# How can a nanobody hold a mixed greasy and charged patch on UPF0102 protein E4J89_14925?

What does a binder need when its target offers oily and charged residues side by side? The patch considered here, on the *Arthrobacter* UPF0102 protein E4J89_14925, combines helices rich in alanine, strand residues with branched greasy side chains, and a loop with a tryptophan and a proline. Arginines and glutamates sit among them. Greasy side chains must be covered without stranding the charges, and backbone groups at strand edges need hydrogen-bonding partners.

The binder is a nanobody, a single antibody domain that makes contact mostly through three loops, CDR1, CDR2 and CDR3. Everything below, structures and outcomes alike, is computed; nobody has made these binders or measured their binding.

Target sequence: MRAKDELGRRGEEMAAAFLAGAGQRVIDRNWRSPDGELDLITVDGASIVVSEVKTRRSTDYGHPFEAITGAKVRRLRSLGHQWLRDHGMAGTTMRVDAVAVLYGQARWPVIEYLKDVG

Starting nanobody sequence: QVQLVETGGGLVQAGGSLRLSCAASGSTSSIYAMGWFRQAPGKEREFVATIFLAGGVTYYADSVKGRFTISRDNGKNMVYLQMHSLKPEDTAIYYCAADRLGGSVYGEEPDYWGQGTQVTVSS

Structure prediction before any mutation:
């Protein structure tokens, strides 16, 4: 397993724990379909939340959320609606969130969280 | 606006145990992680352990894994570092540190620091 893949896996575990501690209930992870993948799916009150997780090293100077484009958000929404249909939850309120996990040198990772990115 | 106060430092013989405490006060509602760094004389400050307050996920430096345990008190802004099997190389000033949501995006340093507490491990 490459170190890059391990970093991403650890970042998703941390994001899941963060969302759980924030009062959301994690109900699915790494869901795959022929059209794409979703990182985390949670329940937050009455809403289903699709959270995109971005993991960066401290040597990556770009803002983590810069990779979450309008096109990416539209794709995540489409996949989220497919997830809802597959789970008998069509019509449930849904939103897309983003969680950034930033690994630095000689310190614990930093969490950034942006609700309802589009 | 956040103050961190460490207690529990002291002198202990090698092989012994010690428990450090960190109390957070002030505007603590956005704190999502608390942990410990240490600095030995003439050395750079190094990461020791952290706990993410939501979910309880922990991380440890390799040098302390298996010997140190970080934990938190339910319903309190208290974090503990339980140290076992202490070695002379663990001698350092131990600093509590904390991060808040909306703090540094680039992950340079923790947002808040305590004053430090001395741990001395004698042979």
């Amino acid at each position: 397993m490459r170190a890059k893949d391990e970093l991403g896996r650890r970042g998703e575990e941390m994001a899941a724990a963060f969302l759980a501690g924030a009062g959301q209930r994690v109900i699915d992870r790494n869901w795959r379909s022929p059209d794409g993948e979703l990182d985390l799916i949670t329940v937050d009150g009455a809403s289903i939340v699709v959270s995109e997780v971005k993991t960066r090293r401290s040597t990556d100077y770009g803002h983590p959320f810069e990779a979450i484009t309008g096109a990416k958000v539209r794709r995540l929404r489409s996949l989220g609606h497919q997830w809802l249909r597959d789970h008998g939850m069509a019509g449930t309120t849904m939103r897309v969130d983003a969680v950034a996990v930033l690994y630095g040198q000689a310190r614990w990772p930093v969490i950034e969280y942006l609700k309802d990115v589009g | 606006q956040v103050q961190l106060v460490e207690t529990g430092g002291g002198l202990v013989q090698a092989g012994g145990s010690l428990r450090l405490s960190c109390a957070a006060s002030g505007s603590t509602s956005s704190i999502y992680a608390m942990g410990w760094f240490r600095q030995a004389p003439g050395k750079e400050r190094e990461f020791v352990a952290t706990i993410f307050l939501a979910g309880g996920v922990t991380y440890y430096a390799d040098s302390v894994k298996g010997r140190f345990t970080i934990s938190r008190d339910n319903g309190k802004n208290m974090v503990y570092l339980q140290m076992h099997s202490l070695k002379p190389e663990d001698t350092a000033i131990y600093y509590c540190a904390a991060d808040r949501l909306g703090g540094s995006v680039y992950g340079e340093e923790p947002d808040y620091w305590g004053q430090g507490t001395q741990v001395t491990v004698s042979s």

Residues are numbered sequentially along each chain, not by an antibody scheme. Each trial changes the best design so far, called the parent. The starting parent has no reliably predicted placement on the target, so its residues cannot be assigned contacts.

## Y32M, A97P and G107L

What happens when Tyr32 in CDR1 becomes methionine while, in CDR3, Ala97 becomes proline and Gly107 becomes leucine? The parent's contacts at all three positions are unknown.

The triple variant ranks lower than the parent, which stays. It has no dependable placement either, so contacts cannot explain the result. One possibility is that proline and leucine restrict a CDR3 loop that alanine and glycine leave freer.

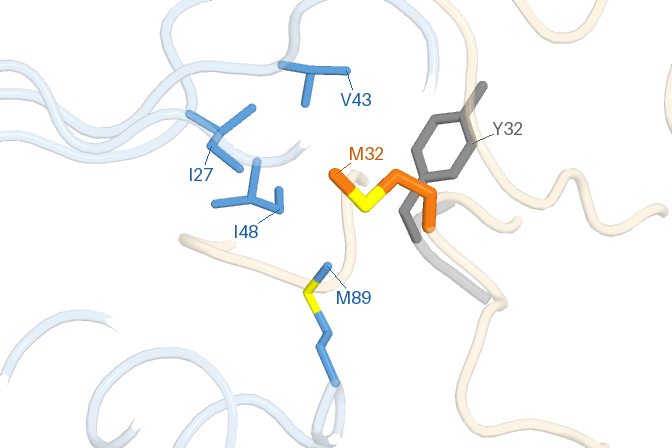
Y32M, with the old side chain in gray, the new one in orange and target residues Ile27, Val43, Ile48 and Met89 in blue; the parent binder is laid onto the new pose. Only one of the repeated predictions is pictured each time, with dashes for its possible hydrogen bonds; the description keeps to bonds found in a majority of the models.

## G35A and S104F

Can CDR1 take a methyl group at Gly35 while CDR3 exchanges the small, polar Ser104 for a large aromatic phenylalanine? Neither original residue has a known partner on the target.

The pair underperforms the parent in silico, and the parent is kept. The new side chains have no trustworthy contacts, and the two effects cannot be separated.

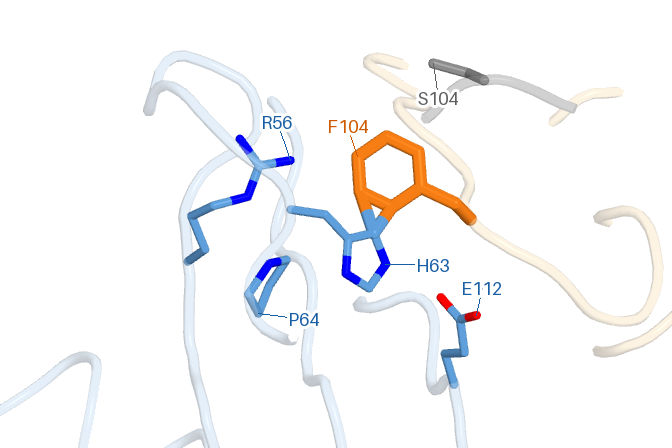
S104F, shown with target residues Arg56, His63, Pro64 and Glu112, the parent binder laid onto the new pose.

## G35F, F52N and A54T

What if Gly35 in CDR1 gains an aromatic ring, while in CDR2 Phe52 becomes asparagine and Ala54 becomes threonine? The parent still offers no firm contacts to compare.

Predicted binding is reduced, and none of the three replacements is carried forward. The new model is no more settled. Two CDR2 positions become more polar, which may suit a greasy surface poorly, but the change at Gly35 could matter as much.

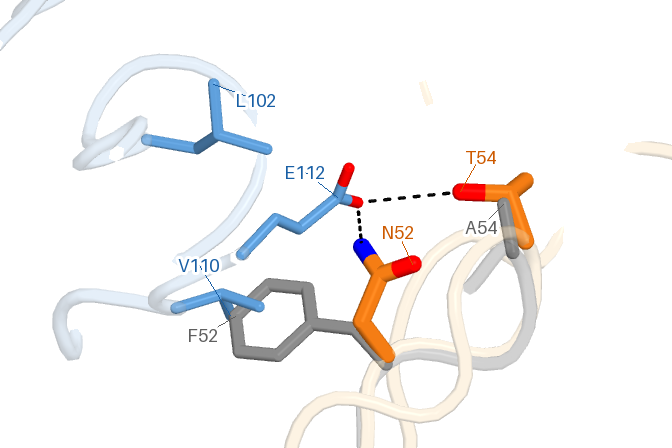
F52N and A54T, shown with target residues Leu102, Val110 and Glu112, the parent binder laid onto the new pose.

## F52W

Would a larger aromatic side chain serve better at CDR2 position 52, where phenylalanine has no assigned contact?

Tested alone, tryptophan comes out behind in the prediction, so Phe52 remains. No clear interface emerges to say why. Tryptophan's extra bulk may be hard to place, even though it keeps the aromatic character.

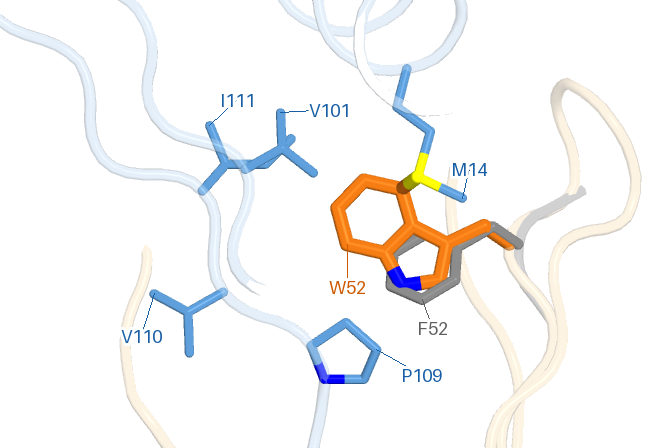
F52W, shown with target residues Met14, Val101, Pro109, Val110 and Ile111, the parent binder laid onto the new pose.

## A54V

Does a slightly larger greasy side chain at CDR2 position 54 change anything? Ala54, like its neighbors, has no defined target contact in the parent.

Predicted binding is essentially unchanged, and the parent stays in place. The position of Val54 on the target is equally uncertain. Alanine and valine are both nonpolar, which fits so small a difference.

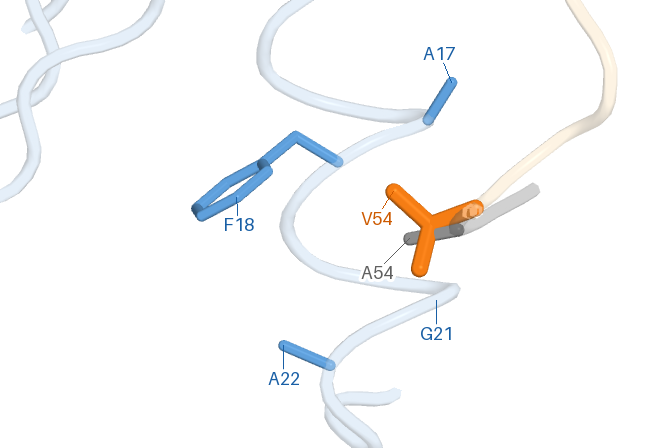
A54V, shown with target residues Ala17, Phe18, Gly21 and Ala22.

## S104R

What does a long, positively charged side chain do at CDR3 position 104, in place of a short, neutral serine whose surroundings are unresolved?

The replacement is computed to be unfavorable, and Ser104 is retained. Arginine gains no identifiable partner, so the cause is open; a charge without a clear partner is one plausible cost.

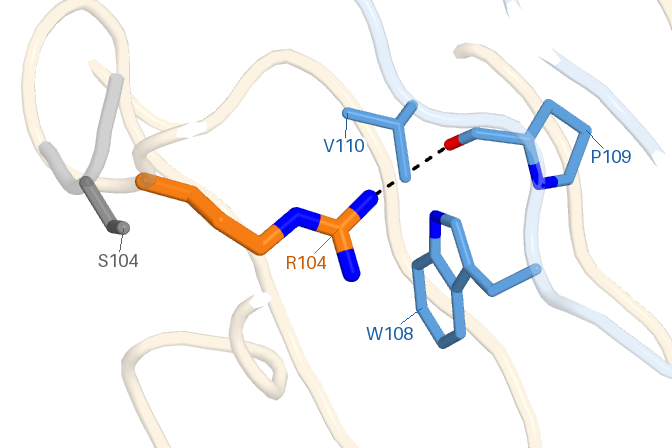
S104R, shown with target residues Trp108, Pro109 and Val110, the parent binder laid onto the new pose.

## G35V and V105K

How does the design respond when Gly35 in CDR1 becomes valine and Val105 in CDR3 becomes lysine? One change adds greasy bulk, the other swaps a greasy side chain for a positive charge, and neither starting residue has a mapped contact.

This variant ranks lower, leaving the parent as it was. With the interface still undefined, the model cannot show which replacement does the harm.

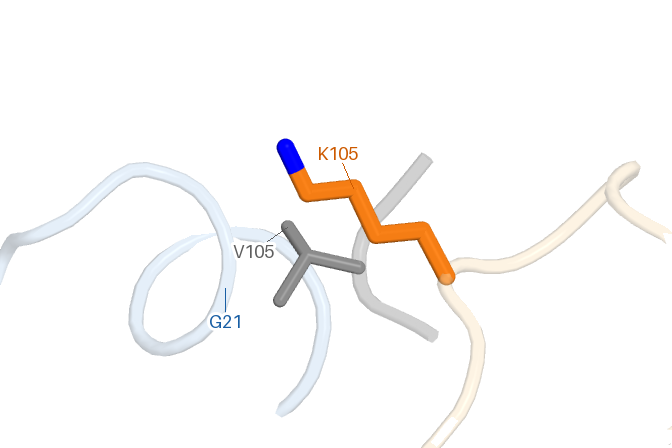
G35V and V105K, the view centering on V105K with target residue Gly21, the parent binder laid onto the new pose.

## Y32W and E108G

What follows if Tyr32 in CDR1 becomes tryptophan and Glu108 in CDR3 becomes glycine? The first trades one aromatic side chain for a larger one; the second removes a negative charge and the whole side chain. Neither has known contacts beforehand.

The pair outperforms the parent in silico by a wide margin, and both replacements are carried forward. The prediction now settles on a defined interface. Trp32 packs against the target's Phe18 and Ile111, while Gly108 lies at the fringe of its Trp108, Pro109 and Val110. Tryptophan's broad, largely nonpolar surface plausibly suits its greasy partners, but the gain belongs to the pair.

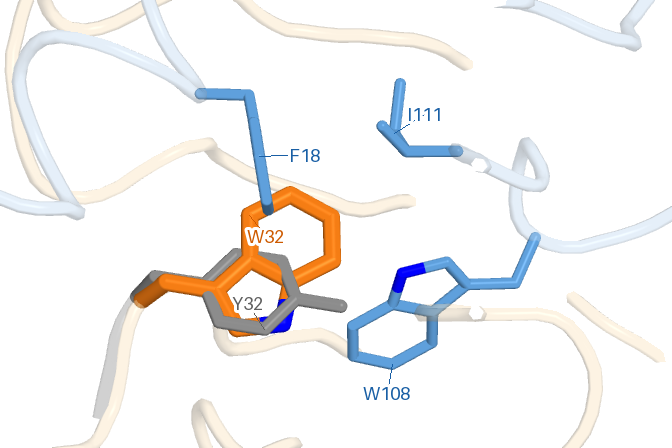
Y32W, shown with target residues Phe18, Trp108 and Ile111, the parent binder laid onto the new pose.

## Y59I, Y106F and G108L

Can greasier side chains replace two tyrosines and a glycine? In the parent, Tyr59 of CDR2 packs against the target's Met14, Tyr103 and Pro109, and its side chain hydrogen-bonds to the backbone of Gly104 and Gln105. Tyr106 of CDR3 packs on Phe18 and Ile111 and pairs backbone to backbone with Ile111. Gly108 makes only the light contacts just described.

The variant ranks far lower, and the parent is kept. The defined interface disappears. Isoleucine cannot reproduce Tyr59's side-chain hydrogen bonds, a likely part of the loss, though three changes arrive together.

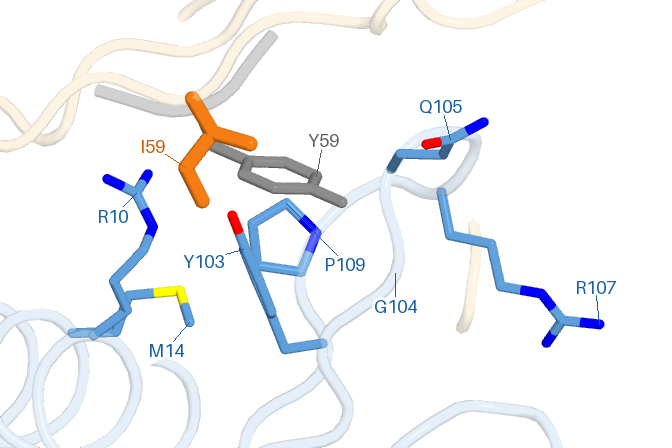
Y59I, shown with target residues Arg10, Met14, Tyr103, Gly104, Gln105, Arg107 and Pro109.

## F52W and A98D

How does tryptophan at position 52 fare now that the parent has a defined interface, with Ala98 in CDR3 also becoming aspartate? Phe52 packs against the target's Met14, Ala17 and Phe18; Ala98 grazes its Trp108.

The result falls far behind the parent in the prediction, so both old residues stay. Neither new side chain has a reliable contact. Putting a negative charge beside a largely nonpolar tryptophan may be costly, but the larger ring at position 52 could contribute too.

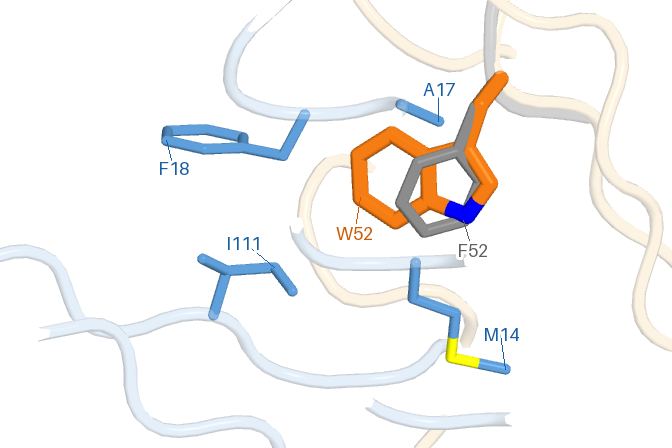
F52W, shown with target residues Met14, Ala17, Phe18 and Ile111, the variant laid onto the parent's pose.

## S104G and Y106F

What happens when two CDR3 residues that pair through their backbones lose side-chain groups? Ser104 forms a backbone-to-backbone hydrogen bond with the target's Tyr113. Tyr106 does the same with Ile111, and its side chain packs on Phe18 and Ile111.

Predicted binding is strongly reduced, and neither replacement is kept. The defined placement is lost. Glycine and phenylalanine could in principle make the same backbone bonds, so the listed contacts do not explain the size of the drop.

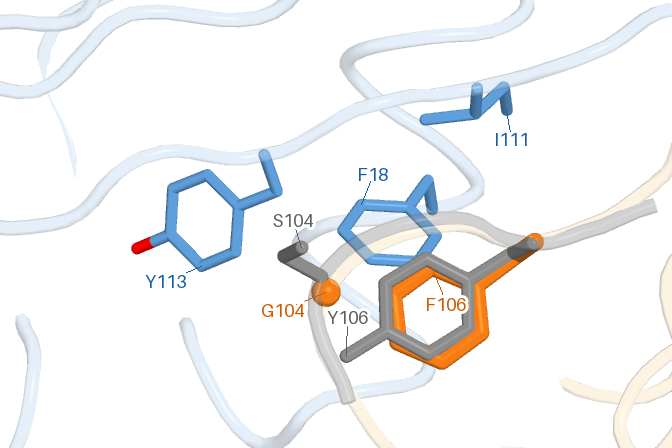
Y106F and S104G, shown with target residues Phe18, Ile111 and Tyr113.

## F52W, Y59L and Y106W

Could three other greasy or aromatic side chains do the work of Phe52, Tyr59 and Tyr106? Phe52 covers the target's Met14, Ala17 and Phe18. Tyr59 combines packing with hydrogen bonds to the backbone of Gly104 and Gln105, and Tyr106 packs on Phe18 and Ile111 while pairing with Ile111's backbone.

The triple replacement is computed to be highly unfavorable; the parent remains. No stable interface is recovered. Leucine lacks the polar group that Tyr59 uses for hydrogen bonding, one likely cost among three simultaneous changes.

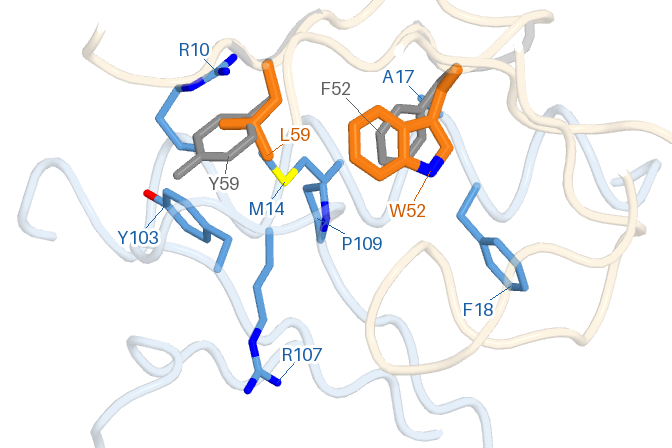
Y59L and F52W, shown with target residues Arg10, Met14, Ala17, Phe18, Tyr103, Arg107 and Pro109, the variant laid onto the parent's pose.

## A33I, V57P and S104R

Can one replacement in each loop extend the interface? Ala33 of CDR1 packs on the target's Trp108, Val57 of CDR2 on its Glu13 and Ala17, and Ser104 of CDR3 pairs by backbone with its Tyr113.

The variant ranks far below the parent, which is retained, yet its interface stays defined. Ile33 reaches Pro109 as well as Trp108, and Arg104 packs on Glu112 and forms a salt bridge with it. Elsewhere, Tyr59 adds packing on Arg10 and Asp99 a hydrogen bond to Trp108. Against that, Pro57 keeps only Glu13, the Tyr113 backbone bond goes, and so do Thr50's packing on Pro109, Phe52's on Phe18 and Thr58's backbone bond to Arg10. The new charge pair apparently does not repay these combined losses.

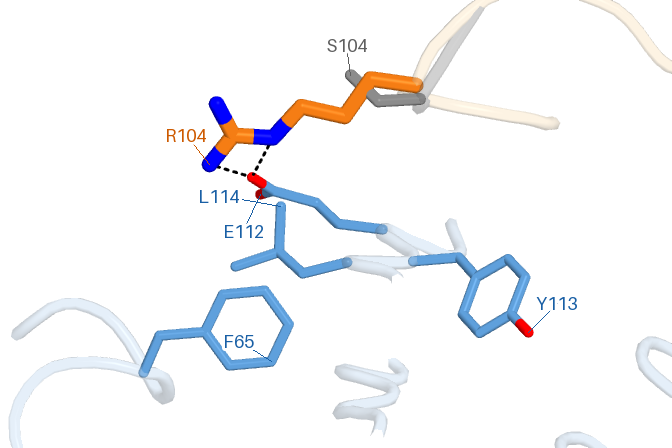
S104R, shown with target residues Phe65, Glu112, Tyr113 and Leu114.

## M34Y, Y59T and G107H

Is a hydroxyl group enough at position 59, if threonine replaces tyrosine there while Met34 in CDR1 becomes tyrosine and Gly107 in CDR3 becomes histidine? Tyr59 has its packing and side-chain hydrogen bonds; Met34 lightly touches the target's Trp108, and Gly107 its Trp108, Pro109 and Val110.

The combination comes out far behind, and the parent is unchanged. Its contacts cannot be assigned with confidence. Threonine keeps a hydroxyl but lacks tyrosine's reach and ring, a plausible weakness, though the bulkier neighbors may also contribute.

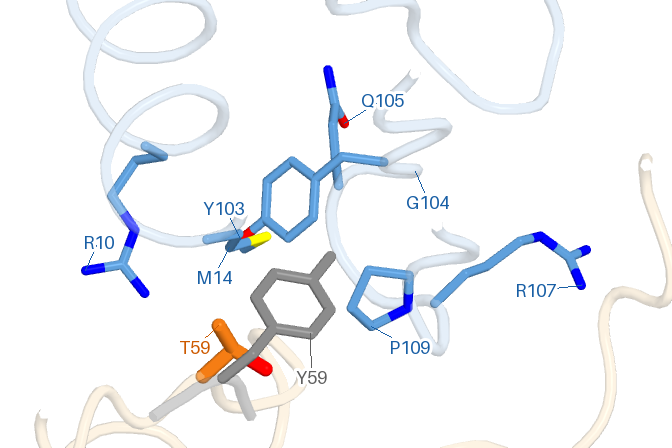
Y59T, shown with target residues Arg10, Met14, Tyr103, Gly104, Gln105, Arg107 and Pro109.

## W32G, A54I and G107H

What if CDR1 gives up its large aromatic side chain while CDR2 and CDR3 gain bulk? Trp32 packs on the target's Phe18 and Ile111, Ala54 on its Ala20, and Gly107 lies lightly against Trp108, Pro109 and Val110.

In silico, this variant greatly underperforms the parent, and all three replacements are dropped. The interface is no longer well defined. Glycine has no side chain to cover Phe18 and Ile111, which probably hurts, but isoleucine and histidine are not cleared of blame.

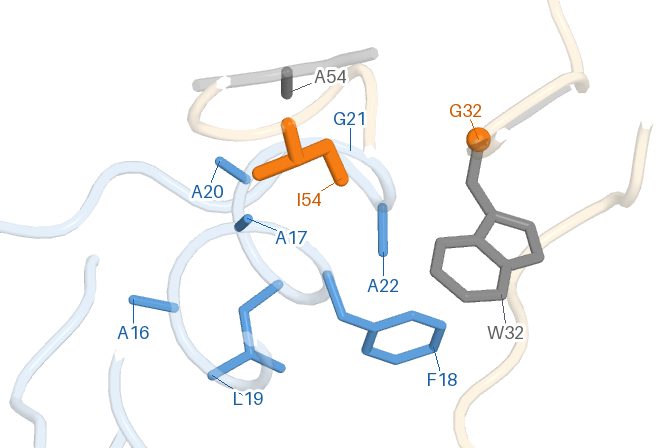
A54I and W32G, shown with target residues Ala16, Ala17, Phe18, Leu19, Ala20, Gly21 and Ala22, the variant laid onto the parent's pose.

## A33L

What does a larger greasy side chain do at CDR1 position 33 when nothing else changes? Ala33 packs on the target's Trp108.

Predicted binding is improved, and A33L joins the parent. Leu33 still packs on Trp108, and the binder's Gly108 gains a backbone-to-backbone hydrogen bond with Pro109. Leucine probably offers Trp108 more nonpolar surface than alanine can.

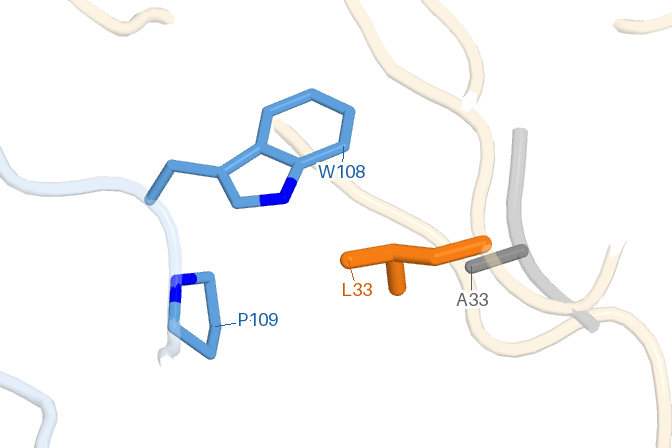
A33L, shown with target residues Trp108 and Pro109.

## G55L, D99N and S104I

Can CDR2 and CDR3 change together on this parent? Gly55 has no steady contact, Asp99 only brushes the target's Trp108, and Ser104 keeps its backbone pairing with Tyr113.

The variant ranks higher, and all three replacements are carried forward. Leu55 packs on Ala16, Ala17 and Ala20; Asn99 packs on Trp108 and hydrogen-bonds to it; Ile104 preserves the backbone bond. Phe52 gains packing on Pro109 as Tyr59 loses it. Leucine's greasy side chain suits the alanine-rich helix, a likely contribution that this trial does not isolate.

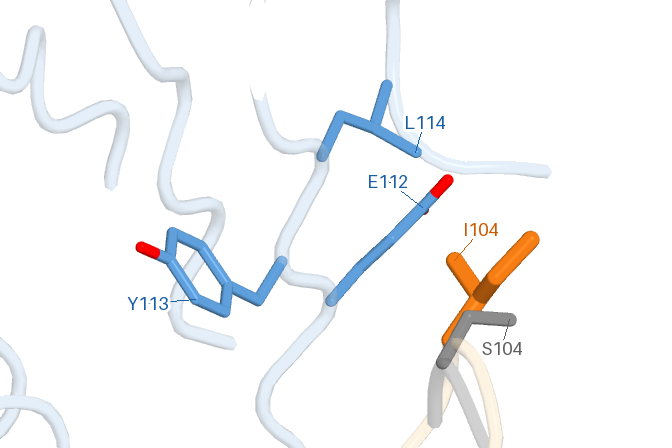
S104I, shown with target residues Glu112, Tyr113 and Leu114.

## L55E and Y59R

Would charged side chains do better at two CDR2 positions? Leu55 covers the target's Ala16, Ala17 and Ala20. Tyr59 packs on Met14, Tyr103 and Gly104 and hydrogen-bonds to the backbone of Gly104 and Gln105.

The pair ranks lower, so Leu55 and Tyr59 stay. Glu55 gains a salt bridge with Arg29 but keeps only Ala17 and Ala20; Arg59 packs on Met14 and hydrogen-bonds to the backbone of Arg107. Leu33 adds packing on Pro109, while Thr58 loses its backbone bond to Arg10. The new polar contacts seem not to compensate for the greasy and aromatic packing given up.

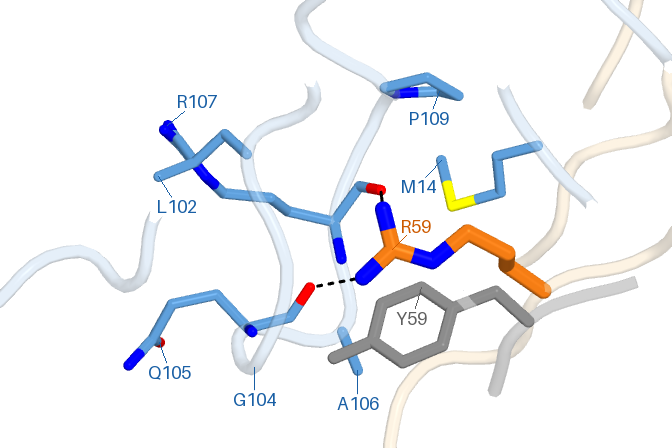
Y59R, shown with target residues Met14, Leu102, Gly104, Gln105, Ala106, Arg107 and Pro109.

## Which design stands at the end?

The best-ranked design carries Y32W, E108G, A33L, G55L, D99N and S104I. It ranks far above the start, with a confidently predicted interface.

Final nanobody sequence: QVQLVETGGGLVQAGGSLRLSCAASGSTSSIWLMGWFRQAPGKEREFVATIFLALGVTYYADSVKGRFTISRDNGKNMVYLQMHSLKPEDTAIYYCAANRLGGIVYGGEPDYWGQGTQVTVSS

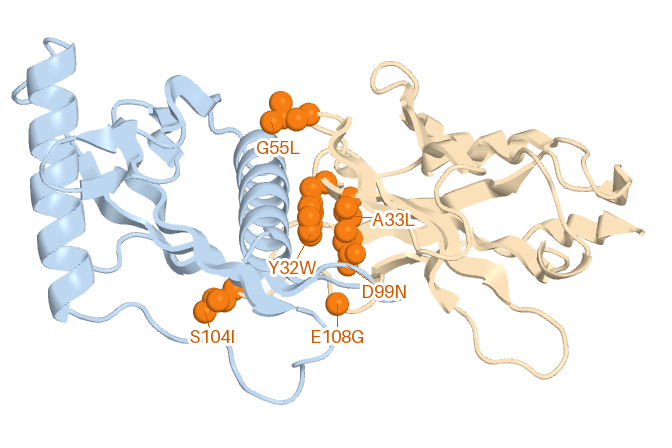
The whole final complex, with the target in pale blue, the binder in pale orange, and the side chains that differ from the start as orange spheres.

## What does this target want from a binder?

Above all, the predictions favor greasy and aromatic cover. Around the target's Trp108, Leu33 is the clearest lesson, because A33L improves the ranking alone. Phe37 and Phe47 in the framework also pack there, as does Asn99, which adds a hydrogen bond. At Phe18 and Ile111, the predictions favor a large aromatic at position 32 and tyrosine at 106, though every trial at these two positions includes other changes.

The helix favors compact, nonpolar contacts: Phe52, Ala54, Leu55 and Val57. Tryptophan at 52 ranks lower even alone, while valine at 54 makes little difference. Glutamate at 55 falls behind as part of a pair, despite its salt bridge.

Position 59 appears to need tyrosine's combination of ring, reach and hydrogen bonding. Isoleucine, leucine, threonine and arginine all rank lower there, always alongside other replacements. At position 104, the backbone bond to Tyr113 matters more clearly than any particular side chain: isoleucine keeps it in a better design, but arginine ranks lower both alone and in combination.

What is best avoided? The predictions advise caution with added charge unless it preserves the greasy packing, and with bulk at Gly35 and Gly107, where every variant falls behind, though never tested alone. Glycine at 108 belongs to the best design, but its separate contribution remains unknown.